# Single replacements in a minibinder against a DUF306 protein

The target was a DUF306 domain-containing protein from Flavobacteriaceae.

Target sequence: MKKALKNLFACAIVVCANVSCSDSENDAETNPVSGSWRVEEVKISDGTLTQRAPNDEDIIITFEEGGAFTGSTSANTFGGRYEIEGTTLTMTEFTTTEVADTPFAGVFFDAISEAIVPNTTYAQFGFSFESQDLILIFGNSGEIVLEKQ

Starting minibinder: GPRFVFYLRMRREKKGIKAKLQVTEEDPDGTVSERKIPIAADNLDIAREIALNVAREVRAELEAGPGEEPEIREEVEDADQ

Backbone model:
């Protein structure tokens, strides 16, 4: 019968309502980690190694609204894709170049590696904000402190 | 078309295996690029399985249609002296 017409009417209403109700600025503007961040400090998960970024060394991570991220160290570039759910940030893809780098970049990449969920390639973090900083939390006591740029 | 080479480096640790799957892409003009994808696994067999699945996904993303099974070169490092 006219079920196709009902479906078209329901689809049109849902599409219009979604466009109007979903207001892309609200959803897009609520991604709390988007933007560029400088790695300020890395604490490995067992708490025995804490390093602050040297003053003249910038490791930058940029989270894009569309779920891509990119970054650079002194010698390498890295990037991939991420997802946010609640207070969890998951890097569902992480790739990097492999050029000899600084000790601090090594600590940073070690932290990413330590955050990988066993039997996966996903790096997973809890996240919270402290002042202007984004704190990524992993493992037992691991932290990556990111300073807003 | 571009060529892809997969190389899996695995290191035994106290709590399992840390591994990296290296993907080398050589464009027809001879430009070489590399990226590494870290893997965590409980043992070598699981690391190999994850690497193979990732290699299949990478080829599917970069090649149209079903590709041939990826060939992965392996290396196991002496991680703890």
């Amino acid at each position: 019968m006219k079920k196709a017409l009902k479906n078209l009417f329901a689809c049109a209403i849902v599409v219009c309502a979604n466009v109007s109700c979903s207001d892309s600025e609200n959803d897009a503007e609520t991604n709390p980690v988007s933007g560029s961040w400088r790695v300020e400090e890395v604490k490995i998960s067992d708490g025995t190694l804490t390093q602050r970024a040297p003053n003249d060394e910038d490791i930058i991570i940029t989270f894009e609204e569309g779920g891509a991220f990119t970054g650079s160290t002194s010698a390498n570039t890295f990037g991939g894709r991420y997802e946010i759910e609640g207070t969890t940030l998951t890097m569902t893809e992480f790739t990097t170049t492999e050029v000899a780098d600084t000790p601090f970049a090594g600590v940073f990449f070690d932290a990413i590696s330590e955050a990988i969920v066993p039997n996966t390639t996903y790096a997973q973090f809890g996240f919270s904000f402290e002042s202007q900083d984004l704190i990524l939390i992993f493992g037992n006591s691991g932290e990556i402190v990111l300073e807003k740029q | 078309g571009p060529r892809f080479v997969f190389y899996l480096r695995m290191r035994r640790e106290k709590k399992g295996i840390k591994a990296k799957l290296q993907v080398t892409e050589e464009d027809p003009d001879g430009t070489v690029s590399e990226r590494k994808i870290p893997i965590a696994a409980d043992n070598l067999d699981i690391a190999r399985e994850i690497a193979l699945n990732v290699a299949r996904e990478v080829r599917a993303e970069l090649e149209a249609g079903p590709g041939e099974e990826p060939e992965i070169r392996e290396e196991v490092e002496d991680a703890d002296q």

All structures and binding effects here are model predictions, so experiments might show something different.

1. The first mutant put arginine in place of the binder's Glu25, a residue on strand 2 with no lasting contact with the target. With this charge reversal, predicted affinity held steady. Arg25 and the binder's Phe4 both came to rest against the target's Phe9, but those contacts apparently added little. The starting design remained the parent, meaning the best design so far and the basis for the next mutant.

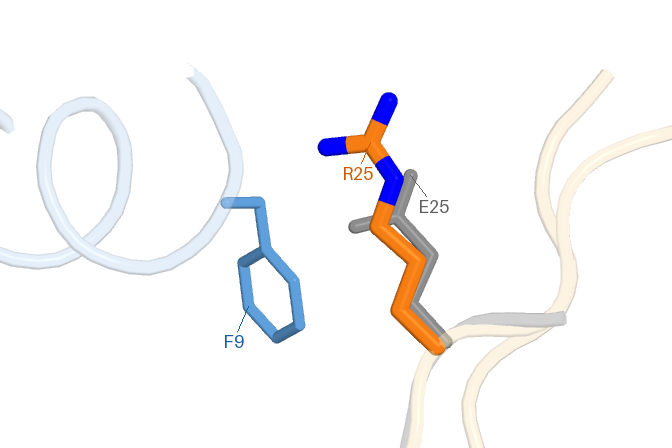
Arginine in place of Glu25 near target Phe9, with the old binder laid onto the new pose, the old side chain gray, the new one orange and the target blue. Here and below, any dashes link polar atoms that lie close in one sampled model; the description keeps to bonds found in a majority of the models.

2. Leucine went in place of Ala41 on the binder's strand 3, where alanine only grazed the target's Asn119. The modelled grip on the target loosened sharply, and alanine stayed. The mutant could not be placed on the target with any certainty, so there were no new contacts to interpret. One possibility is that leucine was too bulky to sit so near the Asn119 loop.

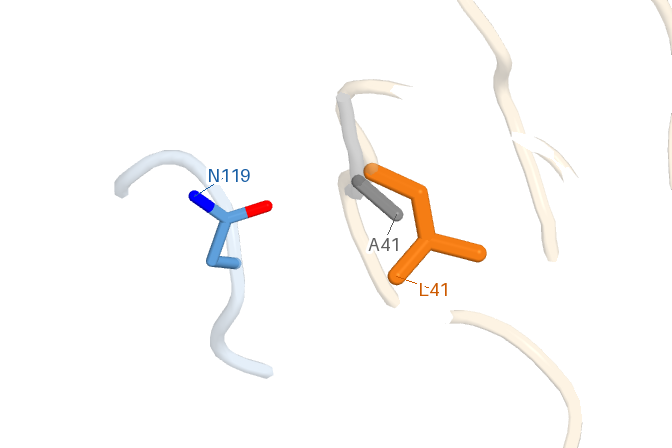
Leucine in place of Ala41 beside target Asn119, with the mutant laid onto the parent's pose.

3. Asparagine went in place of Lys36 on strand 3. The lysine made a backbone-to-backbone hydrogen bond with target Thr96 and lay against target Glu98, forming a salt bridge. Under this replacement, the predicted interaction was favoured, and the mutant became the parent. Asn36 kept the backbone bond and the packing, and its side chain added a hydrogen bond to the Thr96 backbone. Meanwhile, the binder's Lys20 took over the salt bridge to Glu98. The gain may have owed as much to removing a long, charged side chain from this spot as to any one new bond.

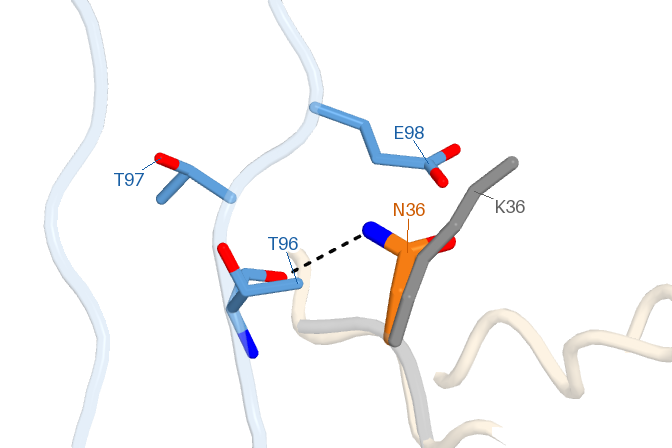
Asparagine in place of Lys36, with target Thr96, Thr97 and Glu98.

4. On strand 2, arginine was tried in place of Lys18, which donated a hydrogen bond to the backbone of target Ser113. When the binder carried arginine, its computed affinity stayed about level, and the parent was retained. Arg18 leaned against Ser113 without that bond, suggesting that one modest contact had been traded for another.

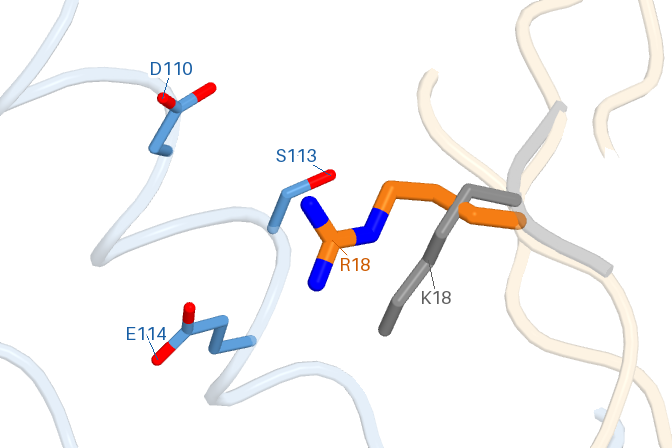
Arginine in place of Lys18, with target Asp110, Ser113 and Glu114.

5. Tyrosine went in place of Arg35, a strand 3 residue that brushed target Thr95 and Thr96. The predicted grip neither tightened nor loosened, so arginine stayed. Tyr35 settled against Thr95, the binder shifted on the target, and its Asn36 lost the side-chain bond to the Thr96 backbone. These changes may have cancelled out, or each may have mattered little.

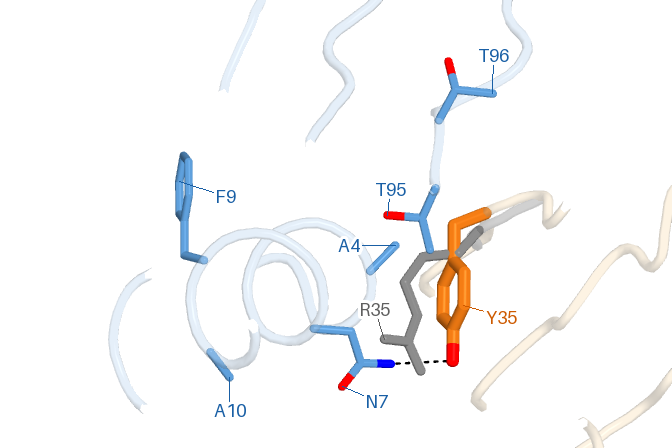
Tyrosine in place of Arg35, with target Ala4, Asn7, Phe9, Ala10, Thr95 and Thr96.

6. Further along strand 3, phenylalanine went in place of Pro38, which rested on target Phe94 and Ile116. With this mutant, the modelled interaction was favoured, and it became the new parent. Phe38 kept both contacts and also reached target Thr96, Phe109, Ile112 and Ser113. The pose shifted, and the binder's Arg9 gained a salt bridge to target Glu98. The ring probably filled a largely hydrophobic pocket between the target's strand and helix, burying surface that the compact proline could not reach.

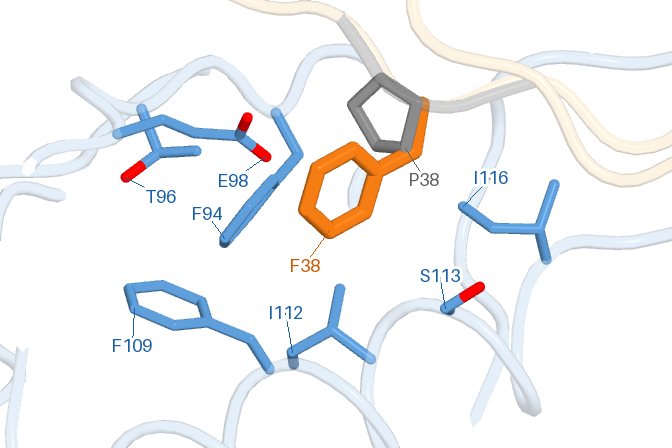
Phenylalanine in place of Pro38, with target Phe94, Thr96, Glu98, Phe109, Ile112, Ser113 and Ile116.

7. Valine was then put in place of Phe38, the binder residue spanning that pocket from Phe94 to the helix. With valine there, expected affinity fell steeply, and phenylalanine was kept. Val38 touched only target Ser113 and Ile116. Being hydrophobic was evidently not enough: this short, branched side chain seemed unable to extend to Phe94, Phe109 and Ile112.

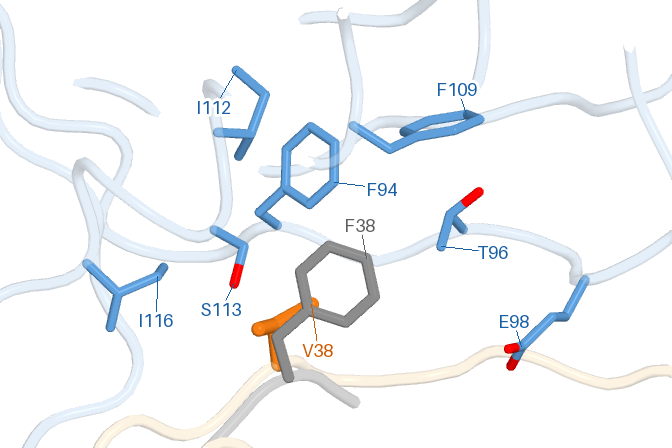
Valine in place of Phe38, with target Phe94, Thr96, Phe109, Ile112, Ser113 and Ile116.

8. Serine went in place of the binder's Asn36, which bonded to the backbone of target Thr96 through both its main chain and its side chain, and lay against Glu98. The computed grip was essentially unchanged, and the parent stood. Ser36 preserved the main-chain bond and the packing, while its hydroxyl bonded to Glu98. The side-chain link to Thr96 therefore looked replaceable.

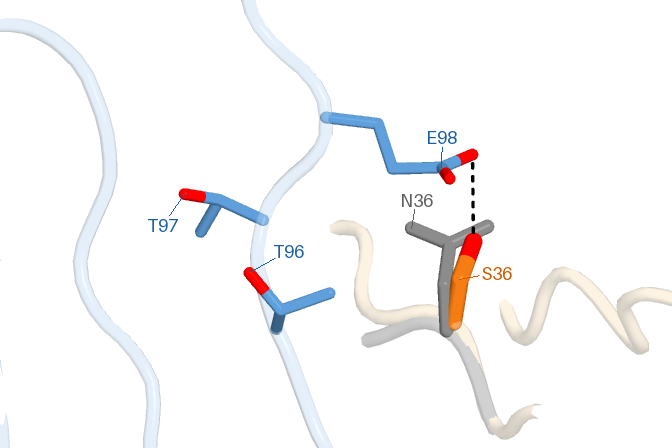
Serine in place of Asn36, with target Thr96, Thr97 and Glu98.

9. Phenylalanine in place of Asn36 brought an aromatic ring to where the binder's amide had bonded to target Thr96 and touched Glu98. Under this replacement, the predicted interaction was unaffected, and asparagine stayed. Phe36 lay along Thr97 and Glu98 with the backbone bond to Thr96 intact. That bond needs no particular side chain, which may explain why such different residues performed alike.

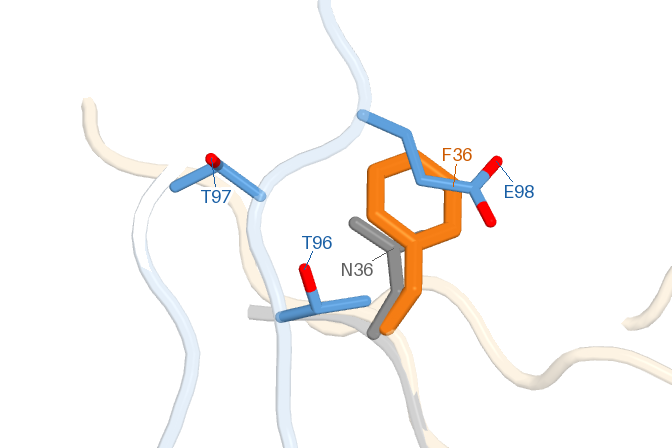
Phenylalanine in place of Asn36, with target Thr96, Thr97 and Glu98.

10. Asparagine went in place of Gly65, in a binder loop that had no regular contact with the target. Modelled affinity held steady, and the replacement was not carried forward. Although the pose shifted, Asn65 found no stable partner either, so this position probably contributed little to the interface.

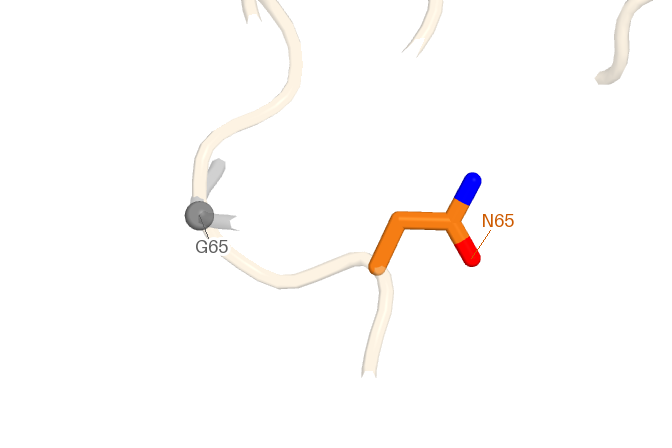
Asparagine in place of Gly65, with the old binder laid onto the new pose and no target residue near enough to draw.

11. Tyrosine was tried in place of Asn36, the strand 3 partner of target Thr96 and Glu98. The mutant's predicted grip was neither firmer nor weaker, leaving the parent as it was. Tyr36 retained the backbone bond and the contact with Glu98, but the side-chain bond disappeared, and the binder's Arg35 came away from target Thr95. Neither lost contact appeared essential.

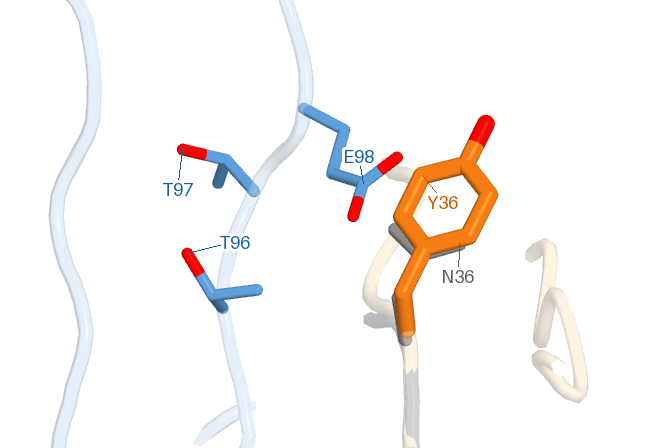
Tyrosine in place of Asn36 near target Thr96, Thr97 and Glu98, with the old binder laid onto the new pose.

12. Proline went in place of Asp42, in the binder loop after strand 3. The aspartate formed hydrogen bonds to target Asn119 through both its backbone and its side chain. Under this replacement, the computed interaction was strongly disfavoured, and aspartate stayed. Pro42 still touched Asn119, but the hydrogen bonds were gone, as was the contact between binder Ile46 and Asn119. Proline has neither a backbone NH nor a polar side chain, and its ring restricts the shape of a loop, so it likely disrupted the site that held Asn119.

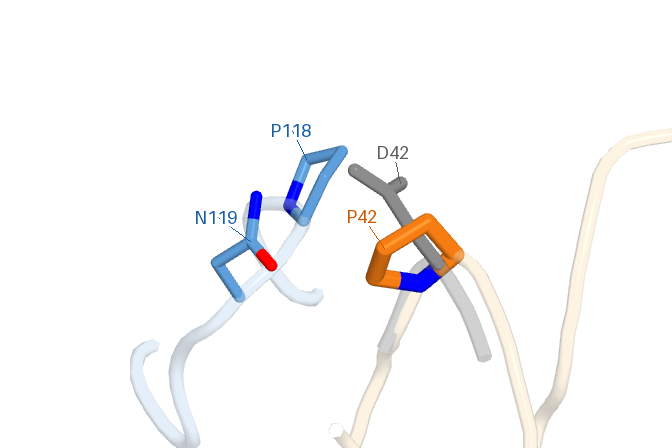
Proline in place of Asp42, with target Pro118 and Asn119.

13. Leucine in place of the binder's Asn36 exchanged the amide that met target Thr96 and Glu98 for a hydrocarbon of similar size. With leucine, expected affinity remained about the same, and the parent was kept. Leu36 maintained the backbone bond and nestled against both residues. The pose moved and binder Lys20 lost its salt bridge to Glu98, which suggested that this ion pair was dispensable here.

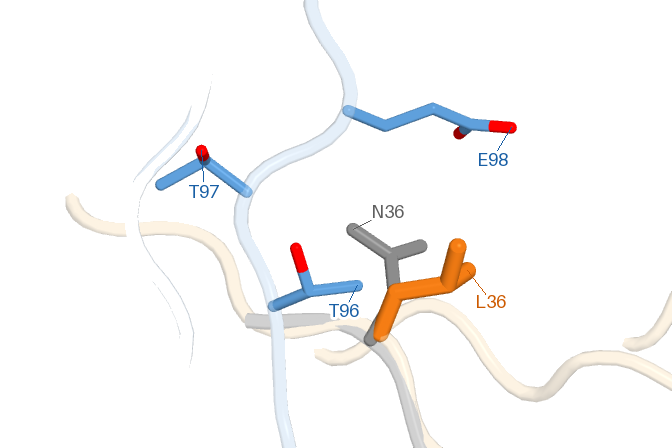
Leucine in place of Asn36, with target Thr96, Thr97 and Glu98.

14. On the binder's helix, asparagine went in place of Leu62, which made no consistent contact with the target. The predicted grip tightened, and this mutant became the parent. Asn62 had no consistent contact either, so the contacts did not explain the gain. An indirect effect on the binder's fold or positioning is possible, but that is a guess.

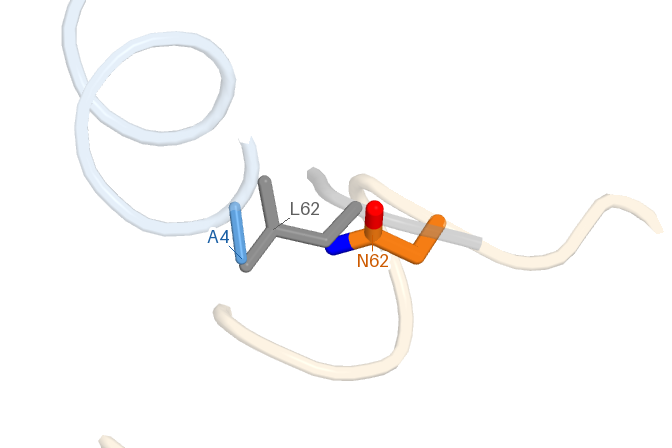
Asparagine in place of Leu62, with target Ala4 drawn and the old binder laid onto the new pose.

15. Tyrosine in place of Asn36 was tried on this new parent, in which the asparagine bonded to target Glu98 as well as to Thr96. The modelled interaction was unaffected, so asparagine remained. Tyr36 gave up the side-chain hydrogen bonds, kept the backbone one and lay against Thr97 and Glu98, while binder Lys20 gained packing against Glu98. The added packing may have made up for the lost polar contacts.

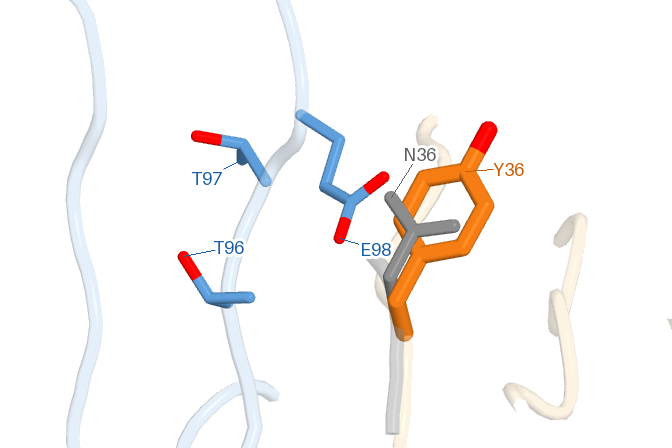
Tyrosine in place of Asn36, with target Thr96, Thr97 and Glu98.

16. Alanine went in place of Ile39, a strand 3 residue in only glancing contact with target Ile116, Thr120 and Thr121. When the binder carried alanine, its predicted affinity fell, and isoleucine was retained. Ala39 skimmed the same residues and binder Ile50 gained contact with Thr120, but the neighbouring Phe38 no longer reached target Phe109 or Ile112. Isoleucine suits a strand well, and it may have braced this one so that the ring sat deep in the pocket.

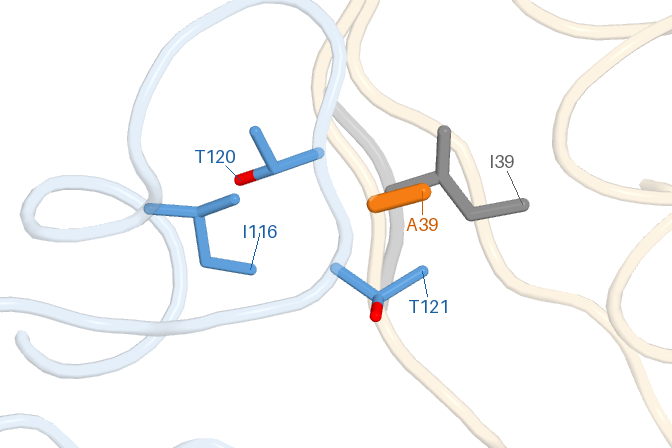
Alanine in place of Ile39, with target Ile116, Thr120 and Thr121.

17. Histidine was put in place of the binder's Asn36, which hydrogen-bonded to target Thr96 and Glu98. The computed grip neither tightened nor loosened, and the parent stood. His36 kept the backbone bond to Thr96 and both the bond and the packing with Glu98, losing only the side-chain link to Thr96. This again fitted a position that works mainly through its backbone.

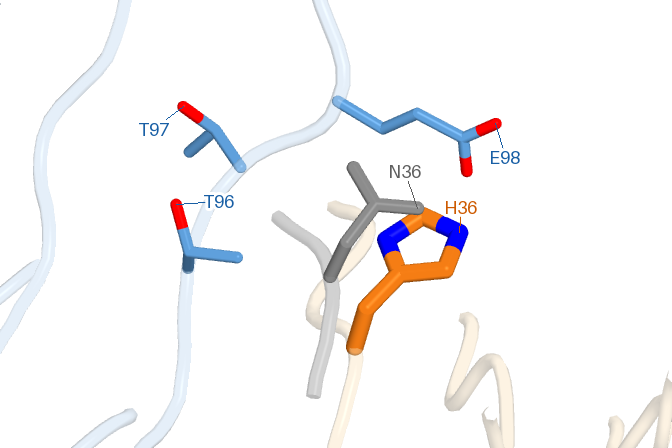
Histidine in place of Asn36, with target Thr96, Thr97 and Glu98.

18. Methionine went in place of the binder's Phe38, whose ring contacted target Phe94, Thr96, Phe109, Ile112, Ser113 and Ile116. Under this replacement, the predicted interaction was essentially unaffected, and phenylalanine stayed. Met38 reached all of those residues except Thr96. Taken with proline and valine, this suggested that the pocket called for hydrophobic reach, which a long flexible chain could supply about as well as a ring.

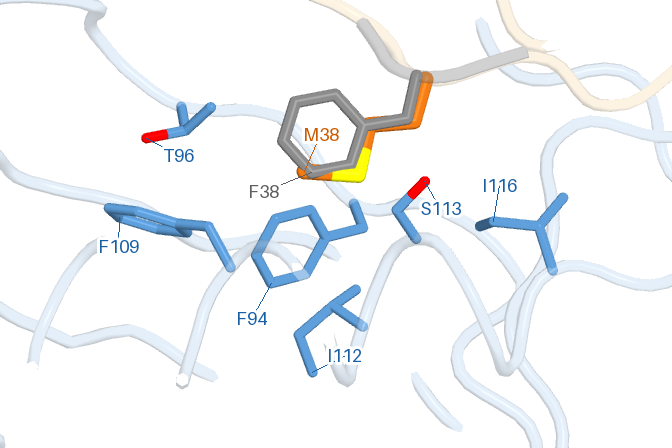
Methionine in place of Phe38, with target Phe94, Thr96, Phe109, Ile112, Ser113 and Ile116.

The best design overall carried asparagine in place of Lys36, phenylalanine in place of Pro38 and asparagine in place of Leu62. It was predicted to bind far better than the starting design, and its interface was modelled with confidence.

Final sequence: GPRFVFYLRMRREKKGIKAKLQVTEEDPDGTVSERNIFIAADNLDIAREIALNVAREVRAENEAGPGEEPEIREEVEDADQ

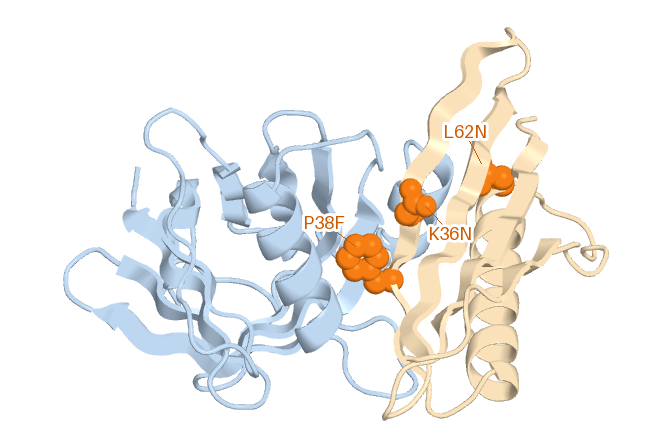
The whole final complex, with the target pale blue, the binder pale orange and the side chains that differ from the start as orange spheres.

Against this target, the predictions favoured an interface built on the binder's strand 3, with a large hydrophobic side chain at position 38. Phenylalanine or methionine there reached the pocket lined by target Phe94, Phe109, Ile112 and Ile116. Next to it, binder Ile37 lay against target Thr95 and Thr121, and Ile39 seemed to provide support despite little direct contact.

Hydrogen bonds secured the strand on either side. Binder position 36 paired its backbone with target Thr96 and accepted asparagine, serine, histidine, leucine, phenylalanine or tyrosine, while binder Arg9 and Lys20 offered positive charge to target Glu98. On the other side, binder Ala40 paired with the backbone of target Asn119 and Thr120, and binder Asp42, Ile46 and Ile50 gathered around Asn119. There the predictions favoured a small residue at 41 and one able to form hydrogen bonds at 42. Away from these contacts, they preferred asparagine to leucine at 62, for reasons that remained unclear.

On the same predictions, the binder residues most worth avoiding were valine at 38, leucine at 41 and proline at 42, followed by lysine at 36, proline at 38 and alanine at 39.